# Nanobody substitutions against a DUF3850 domain-containing protein

Target sequence: MKTVTKKIDTIWFENILAGRKKFELRLADFDIAEGDILRLEEWVGDGAERKFTGRYLEKQITYLRKIDLKDWVNKQPELLDKGMYVLQFE

Starting nanobody, numbered sequentially along the chain: DVQLVESGGGLVQPGGSLRLSCAASGRTIINYGMGWFRQAPGKAREFVVAITLSGSTKDAVSLEGRFTISRDNAKNTVYLQINSLRPEDTAVYYCASLQVFYTNRPLTEDDFDYWGQGTLVTVSS

The predicted pose of the binder on its target:
Amino acid sequence: MKTVTKKIDTIWFENILAGRKKFELRLADFDIAEGDILRLEEWVGDGAERKFTGRYLEKQITYLRKIDLKDWVNKQPELLDKGMYVLQFE
Amino acid sequence: DVQLVESGGGLVQPGGSLRLSCAASGRTIINYGMGWFRQAPGKAREFVVAITLSGSTKDAVSLEGRFTISRDNAKNTVYLQINSLRPEDTAVYYCASLQVFYTNRPLTEDDFDYWGQGTLVTVSS
Repeated sequence: MKTVTKKIDTIWFENILAGRKKFELRLADFDIAEGDILRLEEWVGDGAERKFTGRYLEKQITYLRKIDLKDWVNKQPELLDKGMYVLQFE
Repeated sequence: DVQLVESGGGLVQPGGSLRLSCAASGRTIINYGMGWFRQAPGKAREFVVAITLSGSTKDAVSLEGRFTISRDNAKNTVYLQINSLRPEDTAVYYCASLQVFYTNRPLTEDDFDYWGQGTLVTVSS
């Protein structure tokens, strides 16, 4: 079990804290697996004024899927124009 | 929501040790930070120690490291090991849970969401 730390803006921090948001979509440039801890540090501001507020939360990864965007774009070229939905139920 | 029940309190002699347990039910503690408070007779409830999901601990400065928190997620249980007991450690000890931690200030009572009913520790004089 390892802990990975990532920044998150206040609006998403609050949605996760309230239980409304139970996922993260991130560039897969780091190593993470089911059972690992994601530490989300709350950041505010823009540009040079962007700073850590000092509060954070932790969530254990219970489900993980890396998406192969090259394969998806090859099969459905409209992906770049239309984007994708991430749909949470419950 | 998590339901918390403390146990392991009782009468102990000064210099002794005691291990308190906090059994959680309703939900697993896997997504919660956990902590301990205590309330001596006639005093305000005070923070003792907390532990994050990742196992980092947050200690009250004034307690000089005599209190050690641990968690066993498989048993859905949190422990408080109290060493070198003193008469001033006499209090009702409460287990509590939280979701948000701070790096730039100490935890306070208001940071915790769910509370147990408490277990009494009495240190004889």

All structures here, and all verdicts on whether binding rises, falls or holds, come from computation rather than measurement.

## Round 1: Q99R+F101K

What do two positive charges in CDR3 do?

Prediction: Affinity is far lower than for the starting design, and no reliable pose emerges. Originally, Gln99 rests against target Leu17 and Phe101 against target Tyr56, with which it also pairs backbones. Charges plausibly suit these greasy neighbours poorly, though either substitution could be responsible.

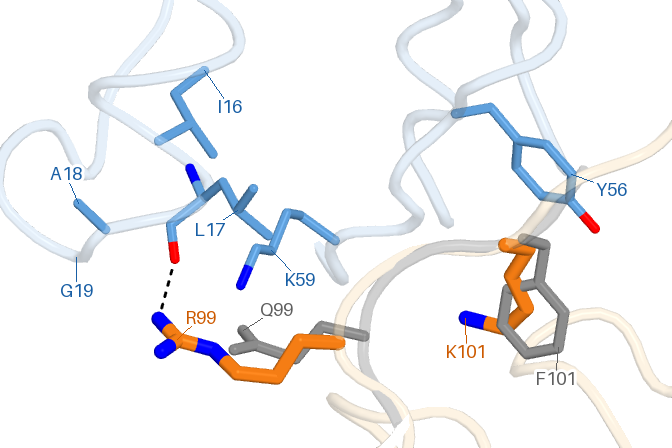
Q99R+F101K near target Leu17 and Tyr56, with old side chains gray, new ones orange and target residues blue. The close-ups each come from a single predicted structure, whose polar contacts are dashed; the text goes by what most predictions agree on, which may be fewer bonds.

## Round 2: F101L

How does leucine compare with the ring at 101?

Prediction: It ranks worse. Leu101 keeps the backbone hydrogen bond and contact with target Tyr56, but binder Val100 loses target Phe13, and new contacts with target Ile37 and Lys59 do not compensate. A flat ring may fit here better than a branched chain.

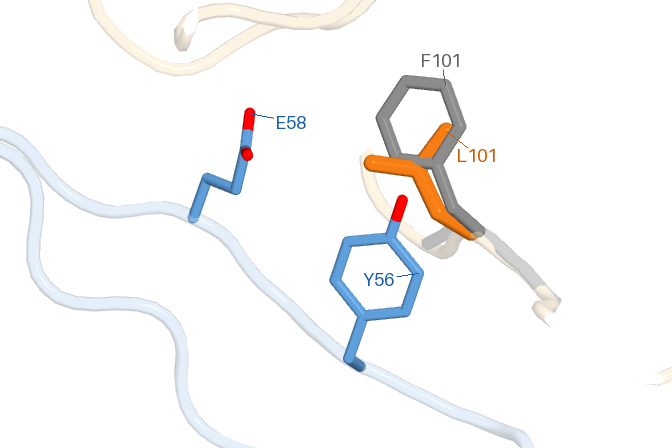
F101L beside target Tyr56 and Glu58.

## Round 3: V100F+Y102Q

What if CDR3 gains one ring and gives up another?

Prediction: The effect is strongly negative. Val100 nestles among target Phe13, Leu17 and Arg55, whereas Phe100 reaches only the last two. Gln102 meets Arg55 as tyrosine does, but binder Gln99 loses Leu17. Phenylalanine may be too bulky, although the missing tyrosine could also matter.

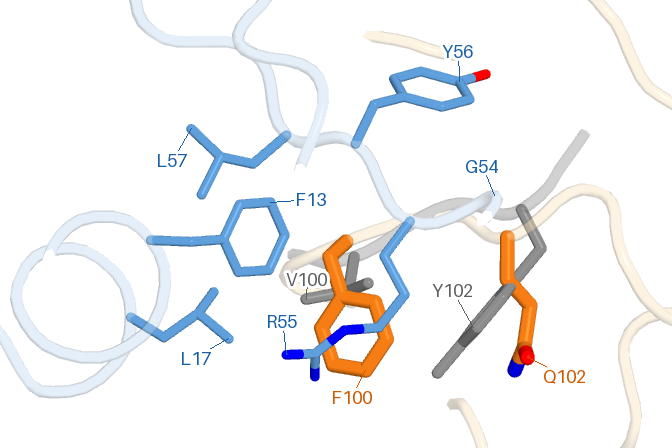
V100F+Y102Q with target Phe13, Leu17 and Arg55.

## Round 4: T52K

What follows from lysine at 52 in CDR2?

Prediction: The calculation heavily disfavors it and finds no dependable pose. Thr52 only grazes target Tyr56 and Glu58. Lysine could in principle pair with that glutamate, but perhaps lacks room.

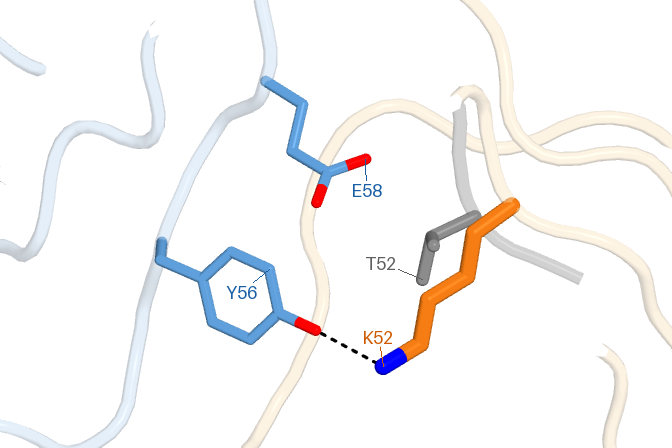
T52K near target Tyr56 and Glu58.

## Round 5: L53K

How does lysine fare one position along?

Prediction: This variant ranks much worse. Lys53 retains the backbone hydrogen bond to target Glu58 but loses leucine's side-chain packing against it. Nonpolar contact seems more useful here than an opposite charge.

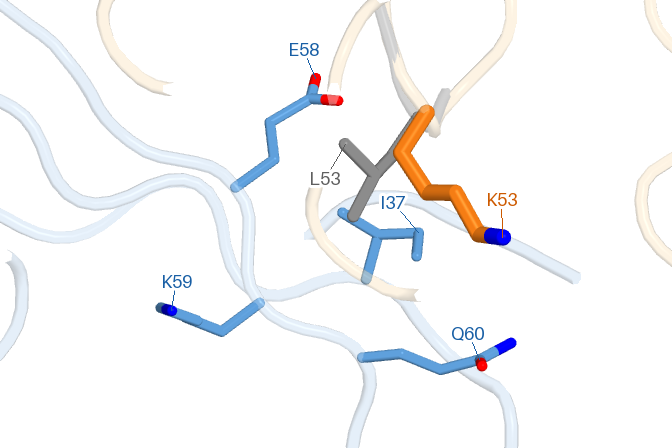
L53K among target Ile37, Glu58, Lys59 and Gln60.

## Round 6: Y102L+N104F

What do two hydrophobic replacements in CDR3 bring?

Prediction: Affinity is lower. Leu102 still lies against target Arg55, while Phe104 trades asparagine's hydrogen bond to the target Thr53 backbone for contact with target Gly54. The cost could come from that bond, the lost tyrosine ring or both.

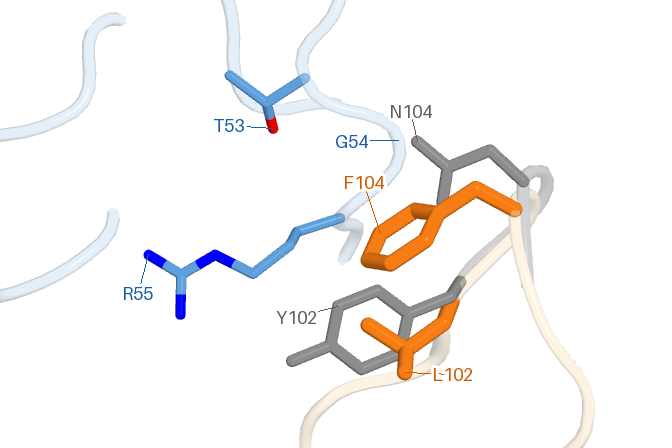
Y102L+N104F with target Thr53, Gly54 and Arg55.

## Round 7: S54H+Y102W

What happens with larger side chains in both CDR2 and CDR3?

Prediction: The pair is strongly disfavored, and its placement on the target is uncertain. In the running best, Ser54 hydrogen-bonds to target Glu58 through both backbone and side chain, and Tyr102 leans on target Arg55. Either new ring might crowd its site.

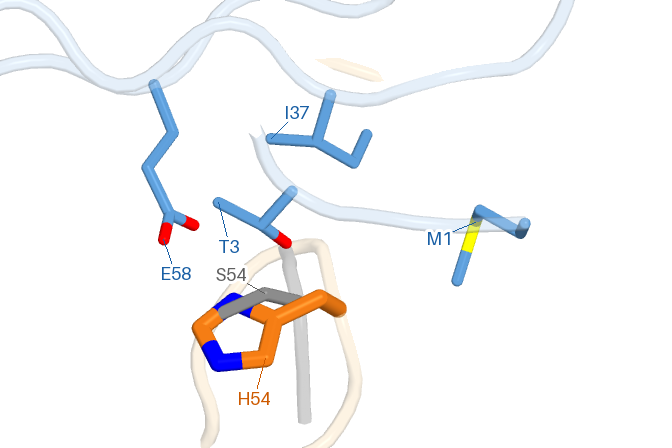
S54H near target Met1, Thr3, Ile37 and Glu58.

## Round 8: L53P+N104D

What comes of proline in CDR2 and aspartate in CDR3?

Prediction: Affinity is essentially unchanged, so the starting design remains the running best. Pro53 stays against target Glu58 but, lacking a backbone NH, gives up the hydrogen bond. Asp104 loses the bond to target Thr53. New CDR1 contacts with target Ile37 and Gln60 may offset these losses.

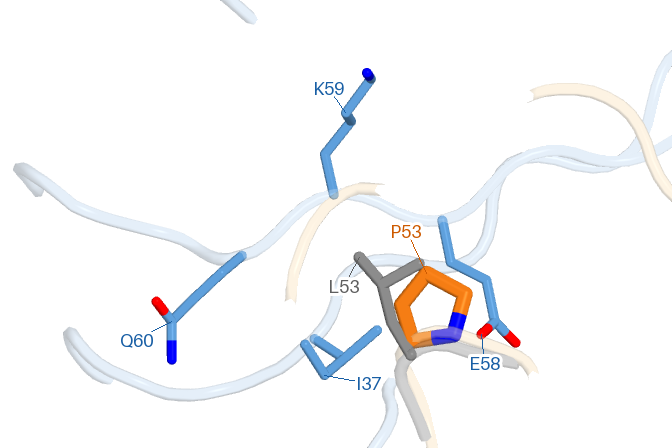
L53P with target Ile37, Glu58, Lys59 and Gln60.

## Round 9: N31S+L53P

What if that proline is paired with serine in CDR1?

Prediction: Affinity is higher, and both substitutions enter the running best. Asn31 only brushes target Lys59 and Gln60, whereas Ser31 sits against Lys59 and hydrogen-bonds to both, perhaps because its smaller size allows a closer approach. Pro53 again loses its bond to target Glu58, but binder Thr52 gains one, and binder Gln99 bonds to the target Leu17 backbone. This round cannot divide the credit.

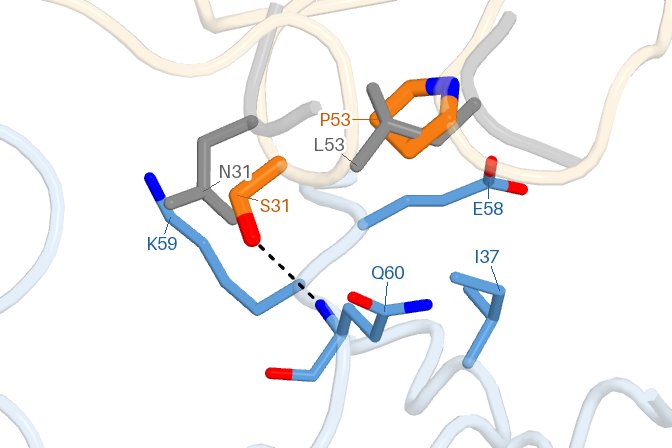
N31S+L53P beside target Glu58, Lys59 and Gln60.

## Round 10: Y32D+T52V

How do an acid in CDR1 and valine in CDR2 perform?

Prediction: They rank worse than the new running best. Tyr32 skims target Lys59, while Asp32 makes no lasting contact. Val52 resembles threonine in shape but has no hydroxyl, so it touches target Glu58 without hydrogen-bonding. Binder Gln99 also loses its bond to target Leu17. These missing bonds may explain the decline.

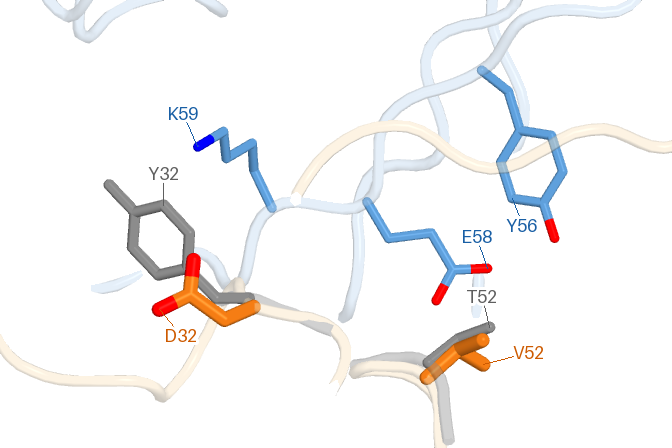
Y32D+T52V near target Tyr56, Glu58 and Lys59.

## Round 11: F101Y

What does a hydroxyl on the ring at 101 change?

Prediction: The effect is neutral, and Phe101 stays. Tyr101 preserves both interactions with target Tyr56 and extends to target Leu57 and Glu58, with no evident benefit from the wider contact.

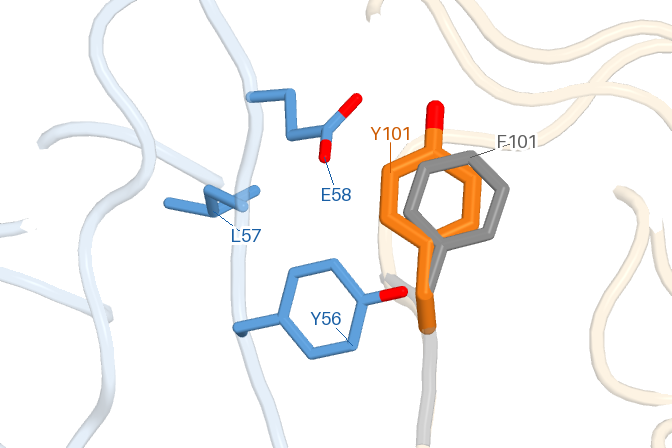
F101Y alongside target Tyr56, Leu57 and Glu58.

## Round 12: S31N+F101H

What about histidine at 101, with asparagine back at 31?

Prediction: Affinity is much lower. Asn31 keeps the bond to the target Gln60 backbone but loses target Lys59. His101 makes the same contacts with target Tyr56 as phenylalanine, so any penalty from its smaller, more polar ring is not apparent from contacts alone.

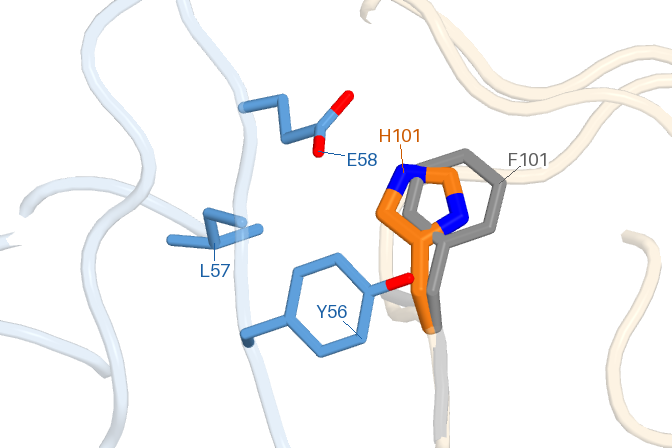
F101H alongside target Tyr56, Leu57 and Glu58.

## Round 13: I30A

What results from trimming position 30 in CDR1?

Prediction: The calculation favors it, and Ala30 joins the running best. Alanine touches target Gln60 just as isoleucine does, so the contacts leave the gain unexplained. Less bulk may let the loop settle more easily.

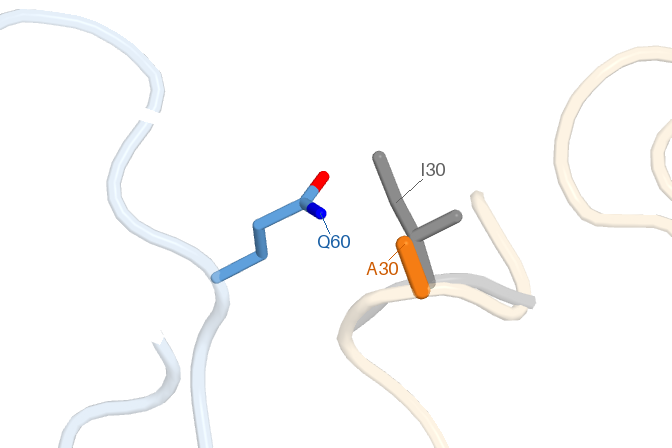
I30A next to target Gln60.

## Round 14: S31N

What does asparagine at 31 do by itself?

Prediction: The effect is negative. Asn31 still bonds to the target Gln60 backbone but lacks serine's contact with target Lys59, and binder Ala30 loses Gln60. This isolated comparison suggests that serine contributes to the gain in round 9.

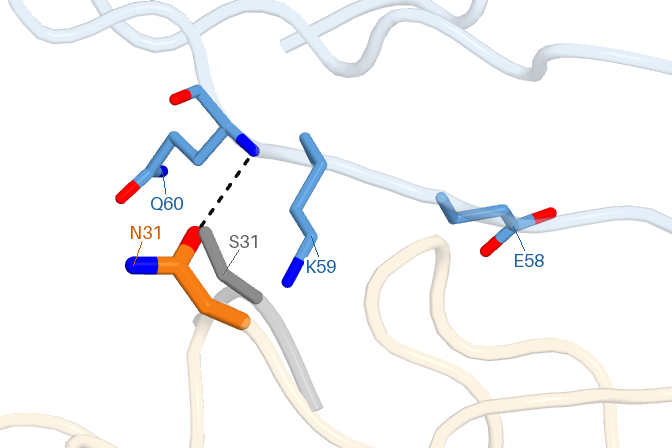
S31N with target Glu58, Lys59 and Gln60.

## Round 15: A30I+T103K

What if isoleucine returns at 30 and lysine enters CDR3?

Prediction: The combination is disfavored. Ile30, like alanine, touches target Gln60. Lys103 keeps threonine's backbone bond to target Gly54 and contact with target Phe52, but loses target Tyr56, while binder Asn104 loses its bond to target Thr53. Undoing round 13 probably contributes, leaving lysine's share unclear.

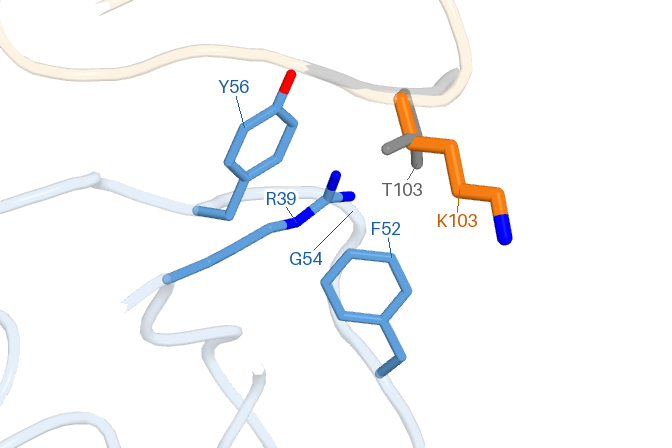
T103K among target Arg39, Phe52, Gly54 and Tyr56.

## Round 16: S31N+Y102D

How does aspartate at 102 fare alongside asparagine at 31?

Prediction: The pair ranks far worse, with no trustworthy pose. In the running best, Ser31 engages target Lys59 and Gln60, and Tyr102 lies against target Arg55. The drop exceeds that of S31N alone, suggesting that an opposite charge cannot replace the ring's broad contact with arginine.

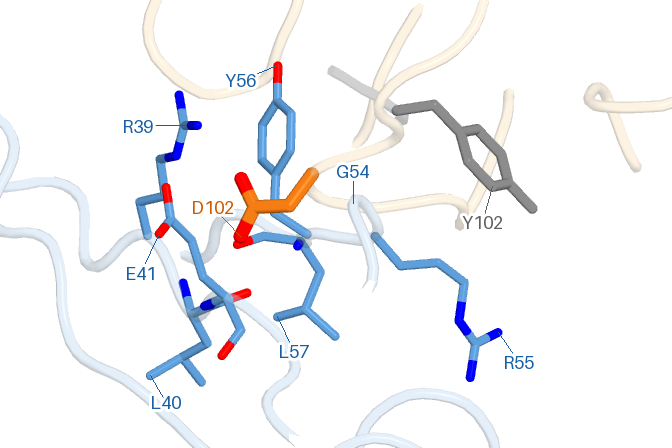
Y102D laid onto the running best's pose, near target Arg39, Arg55 and Tyr56.

## The resulting design: I30A+N31S+L53P

The best design overall has a confidently modelled interface and higher predicted affinity than the start.

Final sequence: DVQLVESGGGLVQPGGSLRLSCAASGRTIASYGMGWFRQAPGKAREFVVAITPSGSTKDAVSLEGRFTISRDNAKNTVYLQINSLRPEDTAVYYCASLQVFYTNRPLTEDDFDYWGQGTLVTVSS

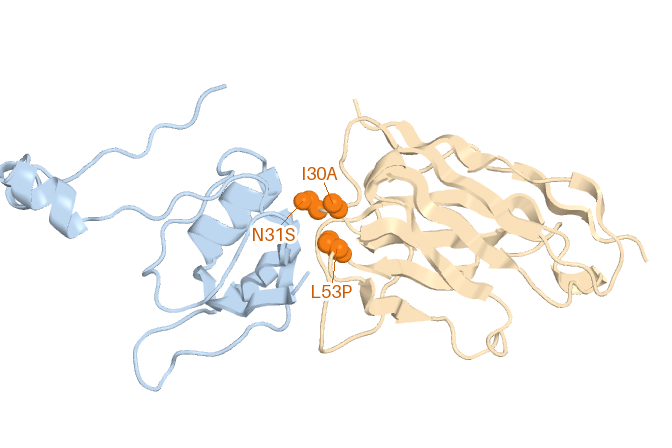
The whole final complex, with the target pale blue, the binder pale orange and side chains that differ from the start as orange spheres.

## What does this target want from a binder?

The modelled interface follows the target's strand from Arg55 to Gln60, plus the preceding loop and a helix. In CDR3, the predictions favor phenylalanine or tyrosine at 101, pairing backbones with target Tyr56. They also support keeping Gln99 and compact Val100 against the helix, Tyr102 against target Arg55, and Thr103 and Asn104 along the loop, although these are only tested in pairs.

In CDR2, the favored design surrounds target Glu58 with small hydrogen-bonding residues, Thr52 and Ser54, and nonpolar Pro53. In CDR1, the predictions favor small side chains: Ala30 and Ser31 beside target Lys59 and Gln60.

They argue against lysine at 52 or 53, leucine at 101, and added bulk at 30 or 31. Introducing a charge never improves the ranking, even beside an oppositely charged target residue.